This site on a Deinococcus HigB family toxin, from a type II toxin-antitoxin system, posed a mixed chemical problem. An antibody Fv had to cover a helical face lined with carboxylates, a hydrophobic patch beside it, and a loop offering backbone groups and an arginine. All structures and binding effects here were computed and would need confirming by experiment.

Target: MTRSHRRARVIARPKLNEFKEKYPEAADALDNWEDTVTSLSFSTFQELHAQINTVDLVNGVHLVFNIMGNRYRLITGVYWGHPAIYLKEFFTHKEYDQWSAEQRTDRAKKAAKGTKKGGK

Starting Fv: VH: DVQLVESGGGLVQPGGSRKLSCAASGFTFSKYGMHWVRQAPEKGLEWVAYIRRGDGKAYYADTVKGRFTISRDNPKNTLFLQMTSLRSEDTAMYYCARTFITGLFSVYGMDVWGAGTTVTVSS VL: DIQLTQSPASLAVSLGQRVTISCRASESVTEGGVKFLQWYQQKPGQPPKLLIYAASNLESGVPARFSGSGSGTDFSLNIHPVEEDDIAMYFCQQDYKIPYTFGGGTKLEIK

Predicted starting complex, target first:
């Protein structure tokens, strides 16, 4: 009963304010995003996705939200227990593409290094 | 009904001051960013100022920066524009307008406008 | 600052004709496929009314004879067929970056 009423928390307000200062045009959209997610109860990605069908789960640990369509990506972490959403990054479409490509390259490099080290 | 009603306009001398009010009703005012837009007689529209809903940070057109202050009183559902050092070029109809929030996490322009209040700066 | 240039400044047409109003931005207002360009109608003695948002989406209650198109820096508002109710000023507006700006307006009259 009590757990079914627990609403998401967004952590932390200073980070959200930083994003709004970085891209003032997105400020109202980010506030609307915060209202929406803090009004929700969910314990799994499937439950969240049913309520916000455009959210992605990346690498099993990041929730990525579209803000102002494809203009911005809001990168968050999640702790499912409460739940809590931790603000990480706020990128333009272009910045996100660069960041995403770097993540794939870093994973490939770590996998390659791990294979070389294991073989040697 | 969603409604915005401006007041506080009138005749003012150059260098004078005037405070405009905008009363909001029919929606949760504290959840919307708000704008002032003005229109000189027989002229186009000029964006003047924007105030965010959350922390109330404000942004201004260069033409009014340093002279005008946008503010809000969320408990009273009221938006304000404090104008100082008024010039003849500030003569206009002043509209308050609400940020248009659509779909999930998107904003596009201004969907609700008041009828306006006229400020006339006589030389 | 992004300047918006509308053309024509005014026009008069017969009922039933097609009108095309152009809006050109000094820099792109399109990003990630999203177009940050609105159209407003202002009838005499009235405040502006949102017609079209994000270049091509009709606001609720706007007749289908209005349409919008464009991308990047070049946008158009189309009215077909023109009716008496369409006598108004028309403004484009960008909210891609602050400061927000409007076009100079286009006055539509009926012959």
């Amino acid at each position: 009963m009590t757990r079914s009423h627990r609403r998401a928390r967004v952590i932390a307000r200073p980070k959200l304010n930083e994003f709004k200062e970085k891209y003032p045009e997105a400020a109202d959209a980010l506030d609307n995003w915060e209202d929406t997610v803090t009004s929700l109860s969910f314990s799994t990605f499937q439950e969240l996705h049913a309520q916000i069908n455009t959210v992605d789960l990346v690498n099993g640990v990041h929730l990525v939200f579209n803000i102002m369509g494809n203009r911005y990506r809001l990168i968050t972490g999640v702790y499912w227990g409460h739940p809590a959403i931790y603000l990480k990054e706020f990128f333009t479409h272009k910045e996100y593409d660069q960041w995403s490509a770097e993540q794939r390259t870093d994973r490939a490099k770590k996998a390659a290094k791990g294979t070389k080290k294991g073989g040697k | 009904d969603v409604q915005l009603v401006e007041s506080g306009g009138g005749l003012v001398q150059p260098g004078g001051s005037r405070k405009l009010s905008c009363a909001a009703s029919g929606f949760t005012f504290s959840k919307y960013g708000m704008h002032w837009v003005r229109q000189a007689p027989e002229k186009g529209l000029e964006w003047v100022a924007y105030i965010r809903r959350g922390d109330g940070k404000a942004y201004y057109a260069d033409t009014v920066k340093g002279r005008f202050t946008i503010s809000r009183d969320n408990p009273k559902n009221t938006l304000f524009l404090q104008m100082t050092s008024l010039r003849s070029e500030d003569t206009a109809m002043y509209y308050c307008a609400r940020t248009f929030i659509t779909g999930l996490f998107s904003v596009y322009g201004m969907d609700v406008w008041g009828a306006g209040t006229t400020v006339t700066v006589s030389s | 600052d992004i300047q918006l240039t509308q053309s024509p400044a005014s026009l008069a047409v017969s009922l039933g004709q097609r009108v095309t109003i152009s809006c050109r931005a000094s820099e792109s207002v399109t990003e990630g496929g999203v177009k940050f360009l609105q159209w407003y109608q202002q009838k005499p003695g009235q405040p502006p009314k949102l017609l079209i948002y994000a270049a091509s989406n009709l606001e609720s209650g706007v007749p289908a004879r209005f349409s919008g198109s464009g991308s990047g820096t070049d946008f158009s508002l189309n009215i077909h067929p023109v009716e008496e109710d369409d006598i108004a000023m028309y403004f484009c507006q960008q909210d891609y970056k602050i400061p927000y700006t409007f076009g100079g307006g286009t006055k539509l009259e009926i012959k």

Numbering runs sequentially along each chain. Antibody residues are marked heavy or light, and unmarked residues belong to the target. Each mutant was built on and compared with the incumbent, the best design up to that point.

## Mutant 1

Heavy F105S gave a predicted poorer binder than the starting design. In CDR-H3, the phenylalanine had packed against N32, W33, T36, I52 and I67. Serine kept the backbone hydrogen bond with M68, added a bond to the N66 backbone and touched A29, but held only I67 of the original patch. A small polar group apparently could not make up for the lost ring.

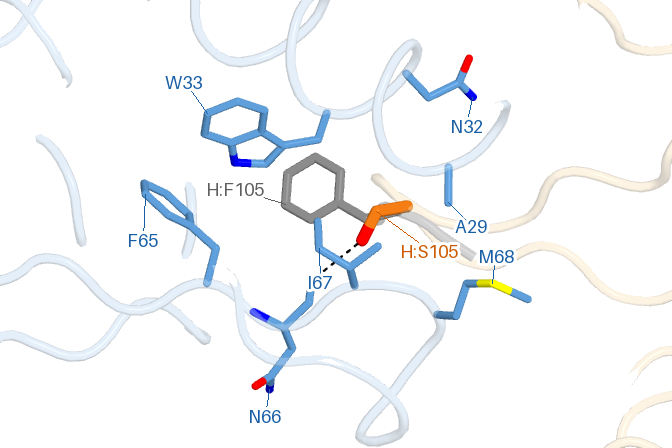
Heavy F105S near target W33, N66 and I67, with the old side chain gray, the new one orange and target residues blue. The close-ups each come from a single predicted structure, whose polar contacts are dashed; the text counts only contacts that most of the models share.

## Mutant 2

Heavy F105I + heavy S106A + light G32Y + light F36H appeared to compromise predicted binding severely. No reliable pose emerged. All four original residues had touched the M68 to R71 loop, including a hydrogen bond from the heavy S106 to the G69 backbone, so no single replacement could be blamed.

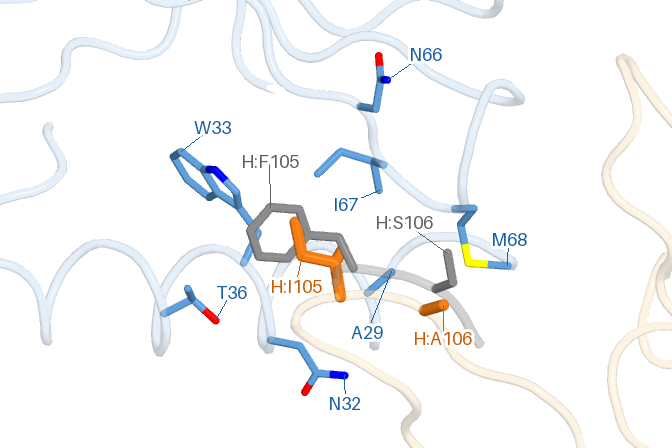
Heavy F105I + heavy S106A beside target W33, I67 and M68.

## Mutant 3

Modelling heavy F105L + light F36G + light Y96G + light I98F suggested poorer binding. Leucine kept W33 and I67 but lost N32, T36 and I52. The glycines removed two rings that had lain against R71, and light E31 lost its salt bridge to that arginine. Gains such as light F98 packing against P24 and E25 seemingly fell short of compensating.

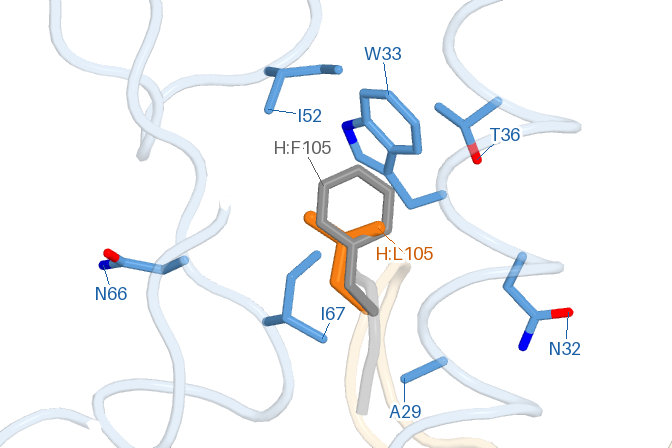
Heavy F105L with target N32, W33, T36, I52 and I67.

## Mutant 4

Light D95T + light Y96L was predicted to be a far poorer binder than the incumbent. The complex could not be modelled with confidence. In CDR-L3, the tyrosine had packed against R71 and bonded to it through its backbone, while the aspartate only grazed E25 and R71. Losing a flat ring or a nearby negative charge could each have mattered.

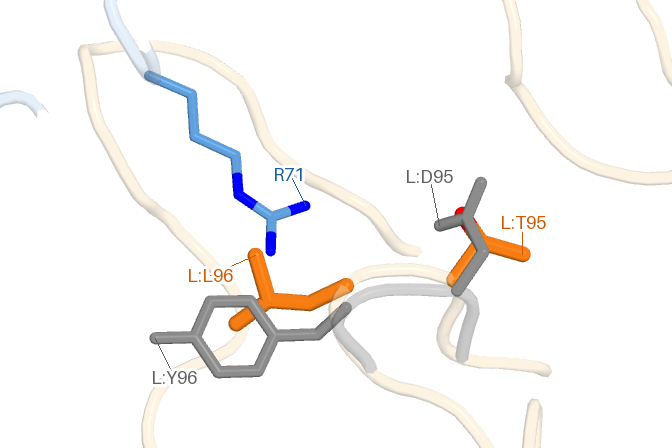
Light D95T + light Y96L next to target R71.

## Mutant 5

Heavy R53K appeared to damage predicted binding badly. This CDR-H2 arginine had rested against D31 and formed a salt bridge with D35, and lysine left no dependable pose. Positive charge alone was evidently insufficient, perhaps because lysine lacks the flat, multi-donor end of arginine.

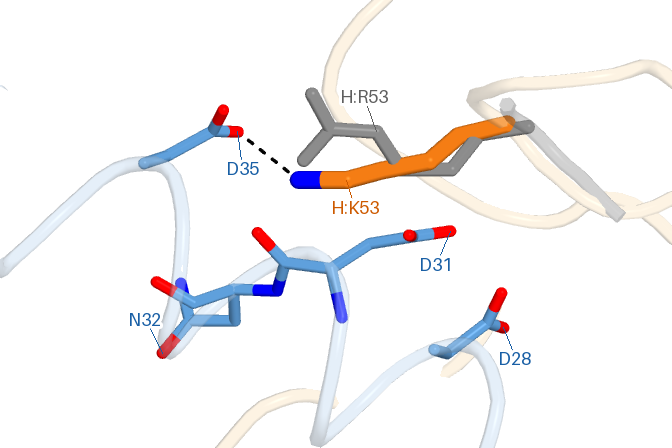
Heavy R53K facing target D28, D31, N32 and D35.

## Mutant 6

Modelling heavy Y50R + heavy R53H suggested essentially unchanged binding. Histidine kept the D31 contact and hydrogen-bonded to D35, so another planar donor could serve there, at least in this pairing. Heavy R50 swapped the tyrosine's hydrogen bond to D28 for a salt bridge and also bonded to the P24 backbone, possibly offsetting the lost D35 salt bridge. The starting design remained the incumbent.

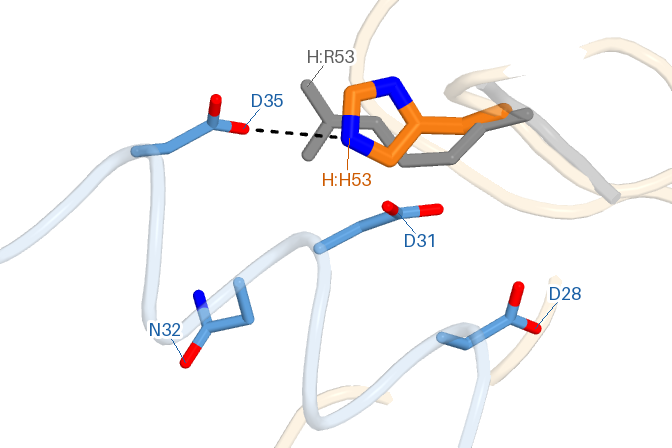
Heavy R53H with target D31 and D35.

## Mutant 7

Heavy G33N gave a predicted binder far poorer than the incumbent. No trustworthy pose was found. The CDR-H1 glycine had only brushed D28, so lost contacts explained little. Asparagine may have crowded that carboxylate or disturbed the loop.

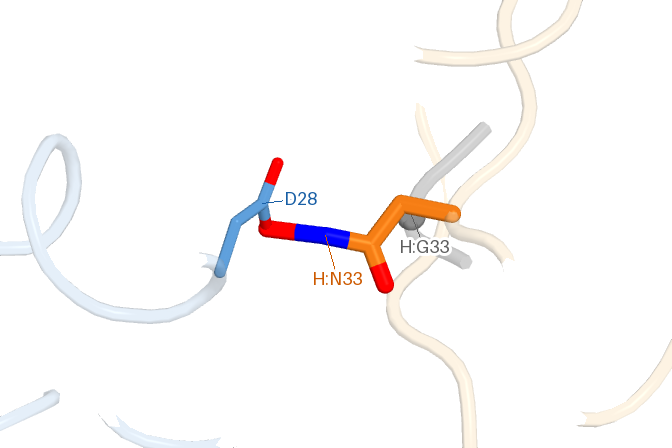
Heavy G33N beside target D28.

## Mutant 8

Heavy R52L + heavy F105L + light V34A + light Y96F appeared to boost predicted binding, and became the incumbent. Heavy L52 gave up the arginine's contacts with K20 and packed against A27 and D28, while heavy R53 gained hydrogen bonds to D28 and N32. Light F96 kept both R71 interactions, suggesting the hydroxyl was dispensable.

Heavy L105 covered less of the hydrophobic patch, light A34 lost the packing against G69 and N70, and heavy T99 let go of D28. The set came out ahead anyway, with no replacement individually proven.

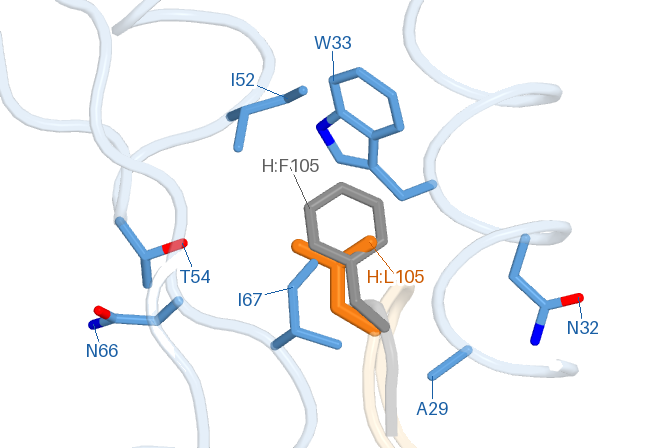
Heavy F105L near target W33, I52 and I67.

## Mutant 9

Modelling heavy Y50F + heavy L52V + heavy I101M + light G32R suggested much poorer binding. Heavy F50 touched D28 but could no longer hydrogen-bond to it, and the shorter heavy V52 reached only A27. Heavy M101 gained packing against N32. Light R32 engaged H93 and formed a salt bridge with D97, while light E31 lost H93 and K94. Taking a donor away from a covered carboxylate was one plausible cost among several.

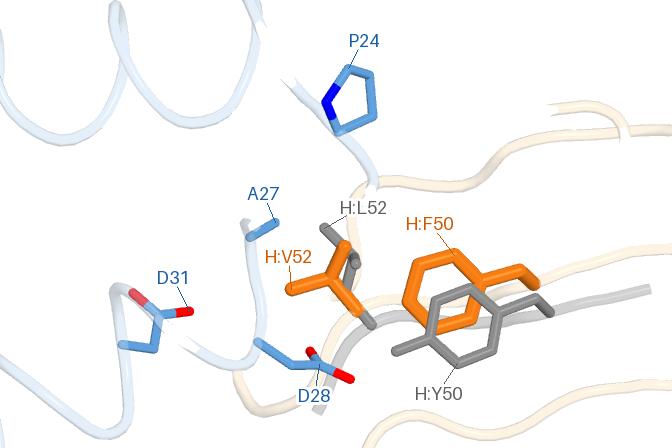
Heavy Y50F + heavy L52V with target P24, A27, D28 and D31.

## Mutant 10

Heavy L105F + light A34T was predicted to be a better binder than the incumbent, and replaced it. The restored ring regained N32, T36 and I52 while keeping W33 and I67. In CDR-L1, threonine hydrogen-bonded to the N70 backbone, which alanine had only skimmed. Both changes looked chemically helpful, though their shares could not be separated. Heavy R52L and light Y96F carried forward with them.

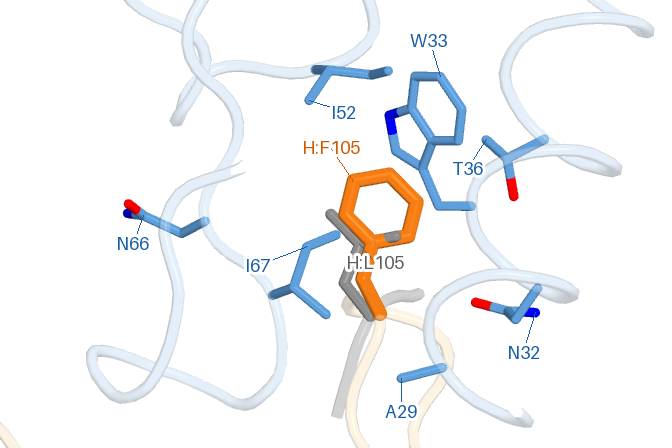
Heavy L105F among target N32, W33, T36, I52 and I67.

## Mutant 11

Heavy Y59I + light E31Q appeared to weaken predicted binding. Isoleucine nearly lost touch with P24, where the tyrosine had packed. The incumbent's light E31 lay against R71 and H93 and bonded to the K94 backbone, whereas glutamine kept only R71, adding a hydrogen bond to it. Either the missing ring on proline or the missing charge in basic surroundings could have been responsible.

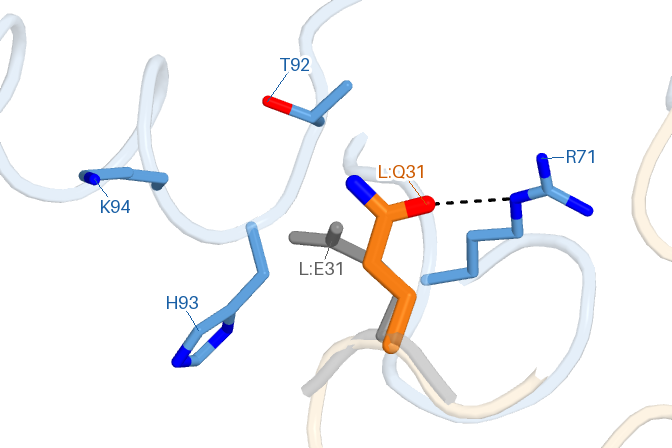
Light E31Q near target R71, H93 and K94.

## Mutant 12

Modelling light E31Y + light K97Y suggested poorer binding. Light Y31 still packed against R71 and H93, but bonded to the backbone of H93 rather than K94. Light Y97, like the lysine, made only glancing contact. As in mutant 11, light Y100 lost its packing against E25 and the light E31 carboxylate was gone, which hinted that the charge was useful.

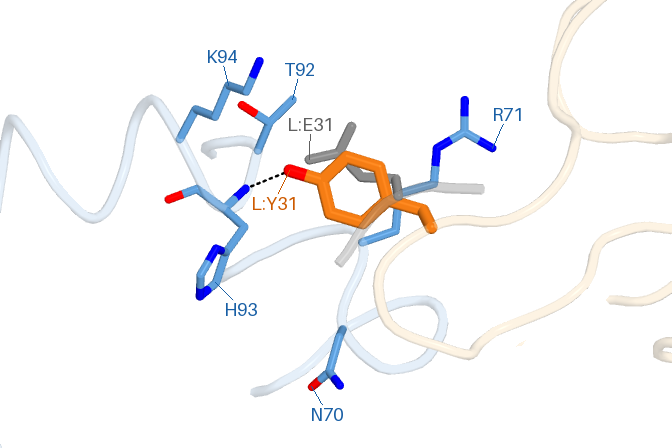
Light E31Y with target R71, T92, H93 and K94.

## Mutant 13

Heavy T102A gave a predicted better binder, and became the incumbent. Neither residue at this CDR-H3 position made lasting contact with the target. Elsewhere, heavy L52 and heavy R53 regained packing against D28, and the arginine exchanged a D31 salt bridge for a hydrogen bond to N32. Heavy I101 and heavy V107 lost some packing. These trades did not clearly explain the gain, which may have come from loop conformation.

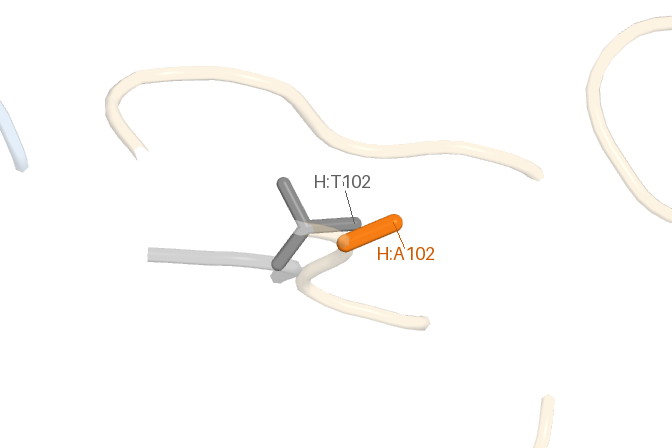
Heavy T102A, with no target residue close enough to draw.

## Mutant 14

Heavy K31L + heavy Y59E + light E31Y + light F36L appeared to compromise predicted binding heavily. The pose became too uncertain to read. The replacements removed rings from beside P24, M68 and R71, took away the light E31 carboxylate, and made the heavy chain more negative opposite an acidic helix. Any of these could have contributed.

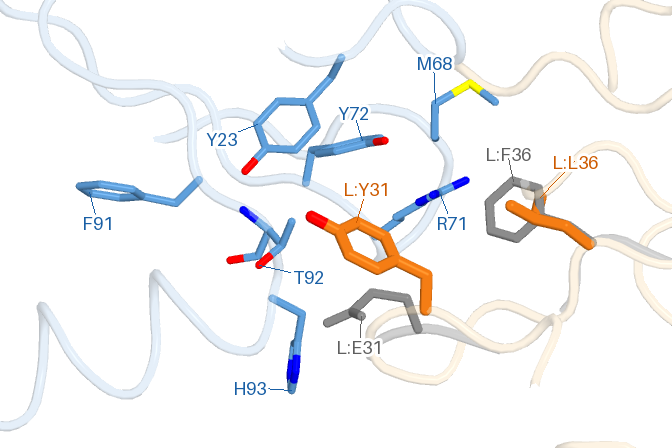
Light E31Y + light F36L laid onto the incumbent's pose, near target M68, R71 and H93.

## What the predictions favored

The best design was mutant 13, carrying heavy R52L + heavy T102A + light V34T + light Y96F. It was predicted to bind far better than the start, with a confidently modelled interface.

Final Fv: VH: DVQLVESGGGLVQPGGSRKLSCAASGFTFSKYGMHWVRQAPEKGLEWVAYILRGDGKAYYADTVKGRFTISRDNPKNTLFLQMTSLRSEDTAMYYCARTFIAGLFSVYGMDVWGAGTTVTVSS VL: DIQLTQSPASLAVSLGQRVTISCRASESVTEGGTKFLQWYQQKPGQPPKLLIYAASNLESGVPARFSGSGSGTDFSLNIHPVEEDDIAMYFCQQDFKIPYTFGGGTKLEIK

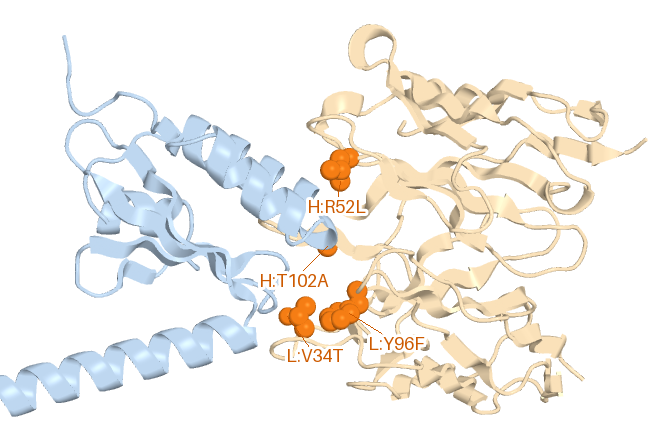
The final complex, with the target pale blue, the binder pale orange and side chains differing from the start as orange spheres.

On the acidic helix, the predictions favored hydrogen-bond donors: heavy Y50 for D28, and heavy R53 spanning D28, D31, N32 and D35. Arginine at heavy 50 with histidine at heavy 53 was a comparable alternative. The best design also placed heavy L52 against A27 and heavy Y59 against P24. The W33, I52 and I67 patch was best served by the large hydrophobic ring of heavy F105, with alanine preferred over threonine at heavy 102.

Along the M68 to R71 loop, the favored arrangement had hydrogen bonds to the target backbone from heavy F105, heavy S106 and light T34. Aromatic light F36 and light F96 packed against R71, with acidic light E31 nearby, although the evidence for these light chain preferences came from combined replacements.

The clearest things to avoid were serine at heavy 105, lysine at heavy 53 and asparagine in place of heavy G33. More tentatively, the predictions also disfavored stripping the rings around R71, neutralizing light E31 or removing the heavy Y50 hydroxyl.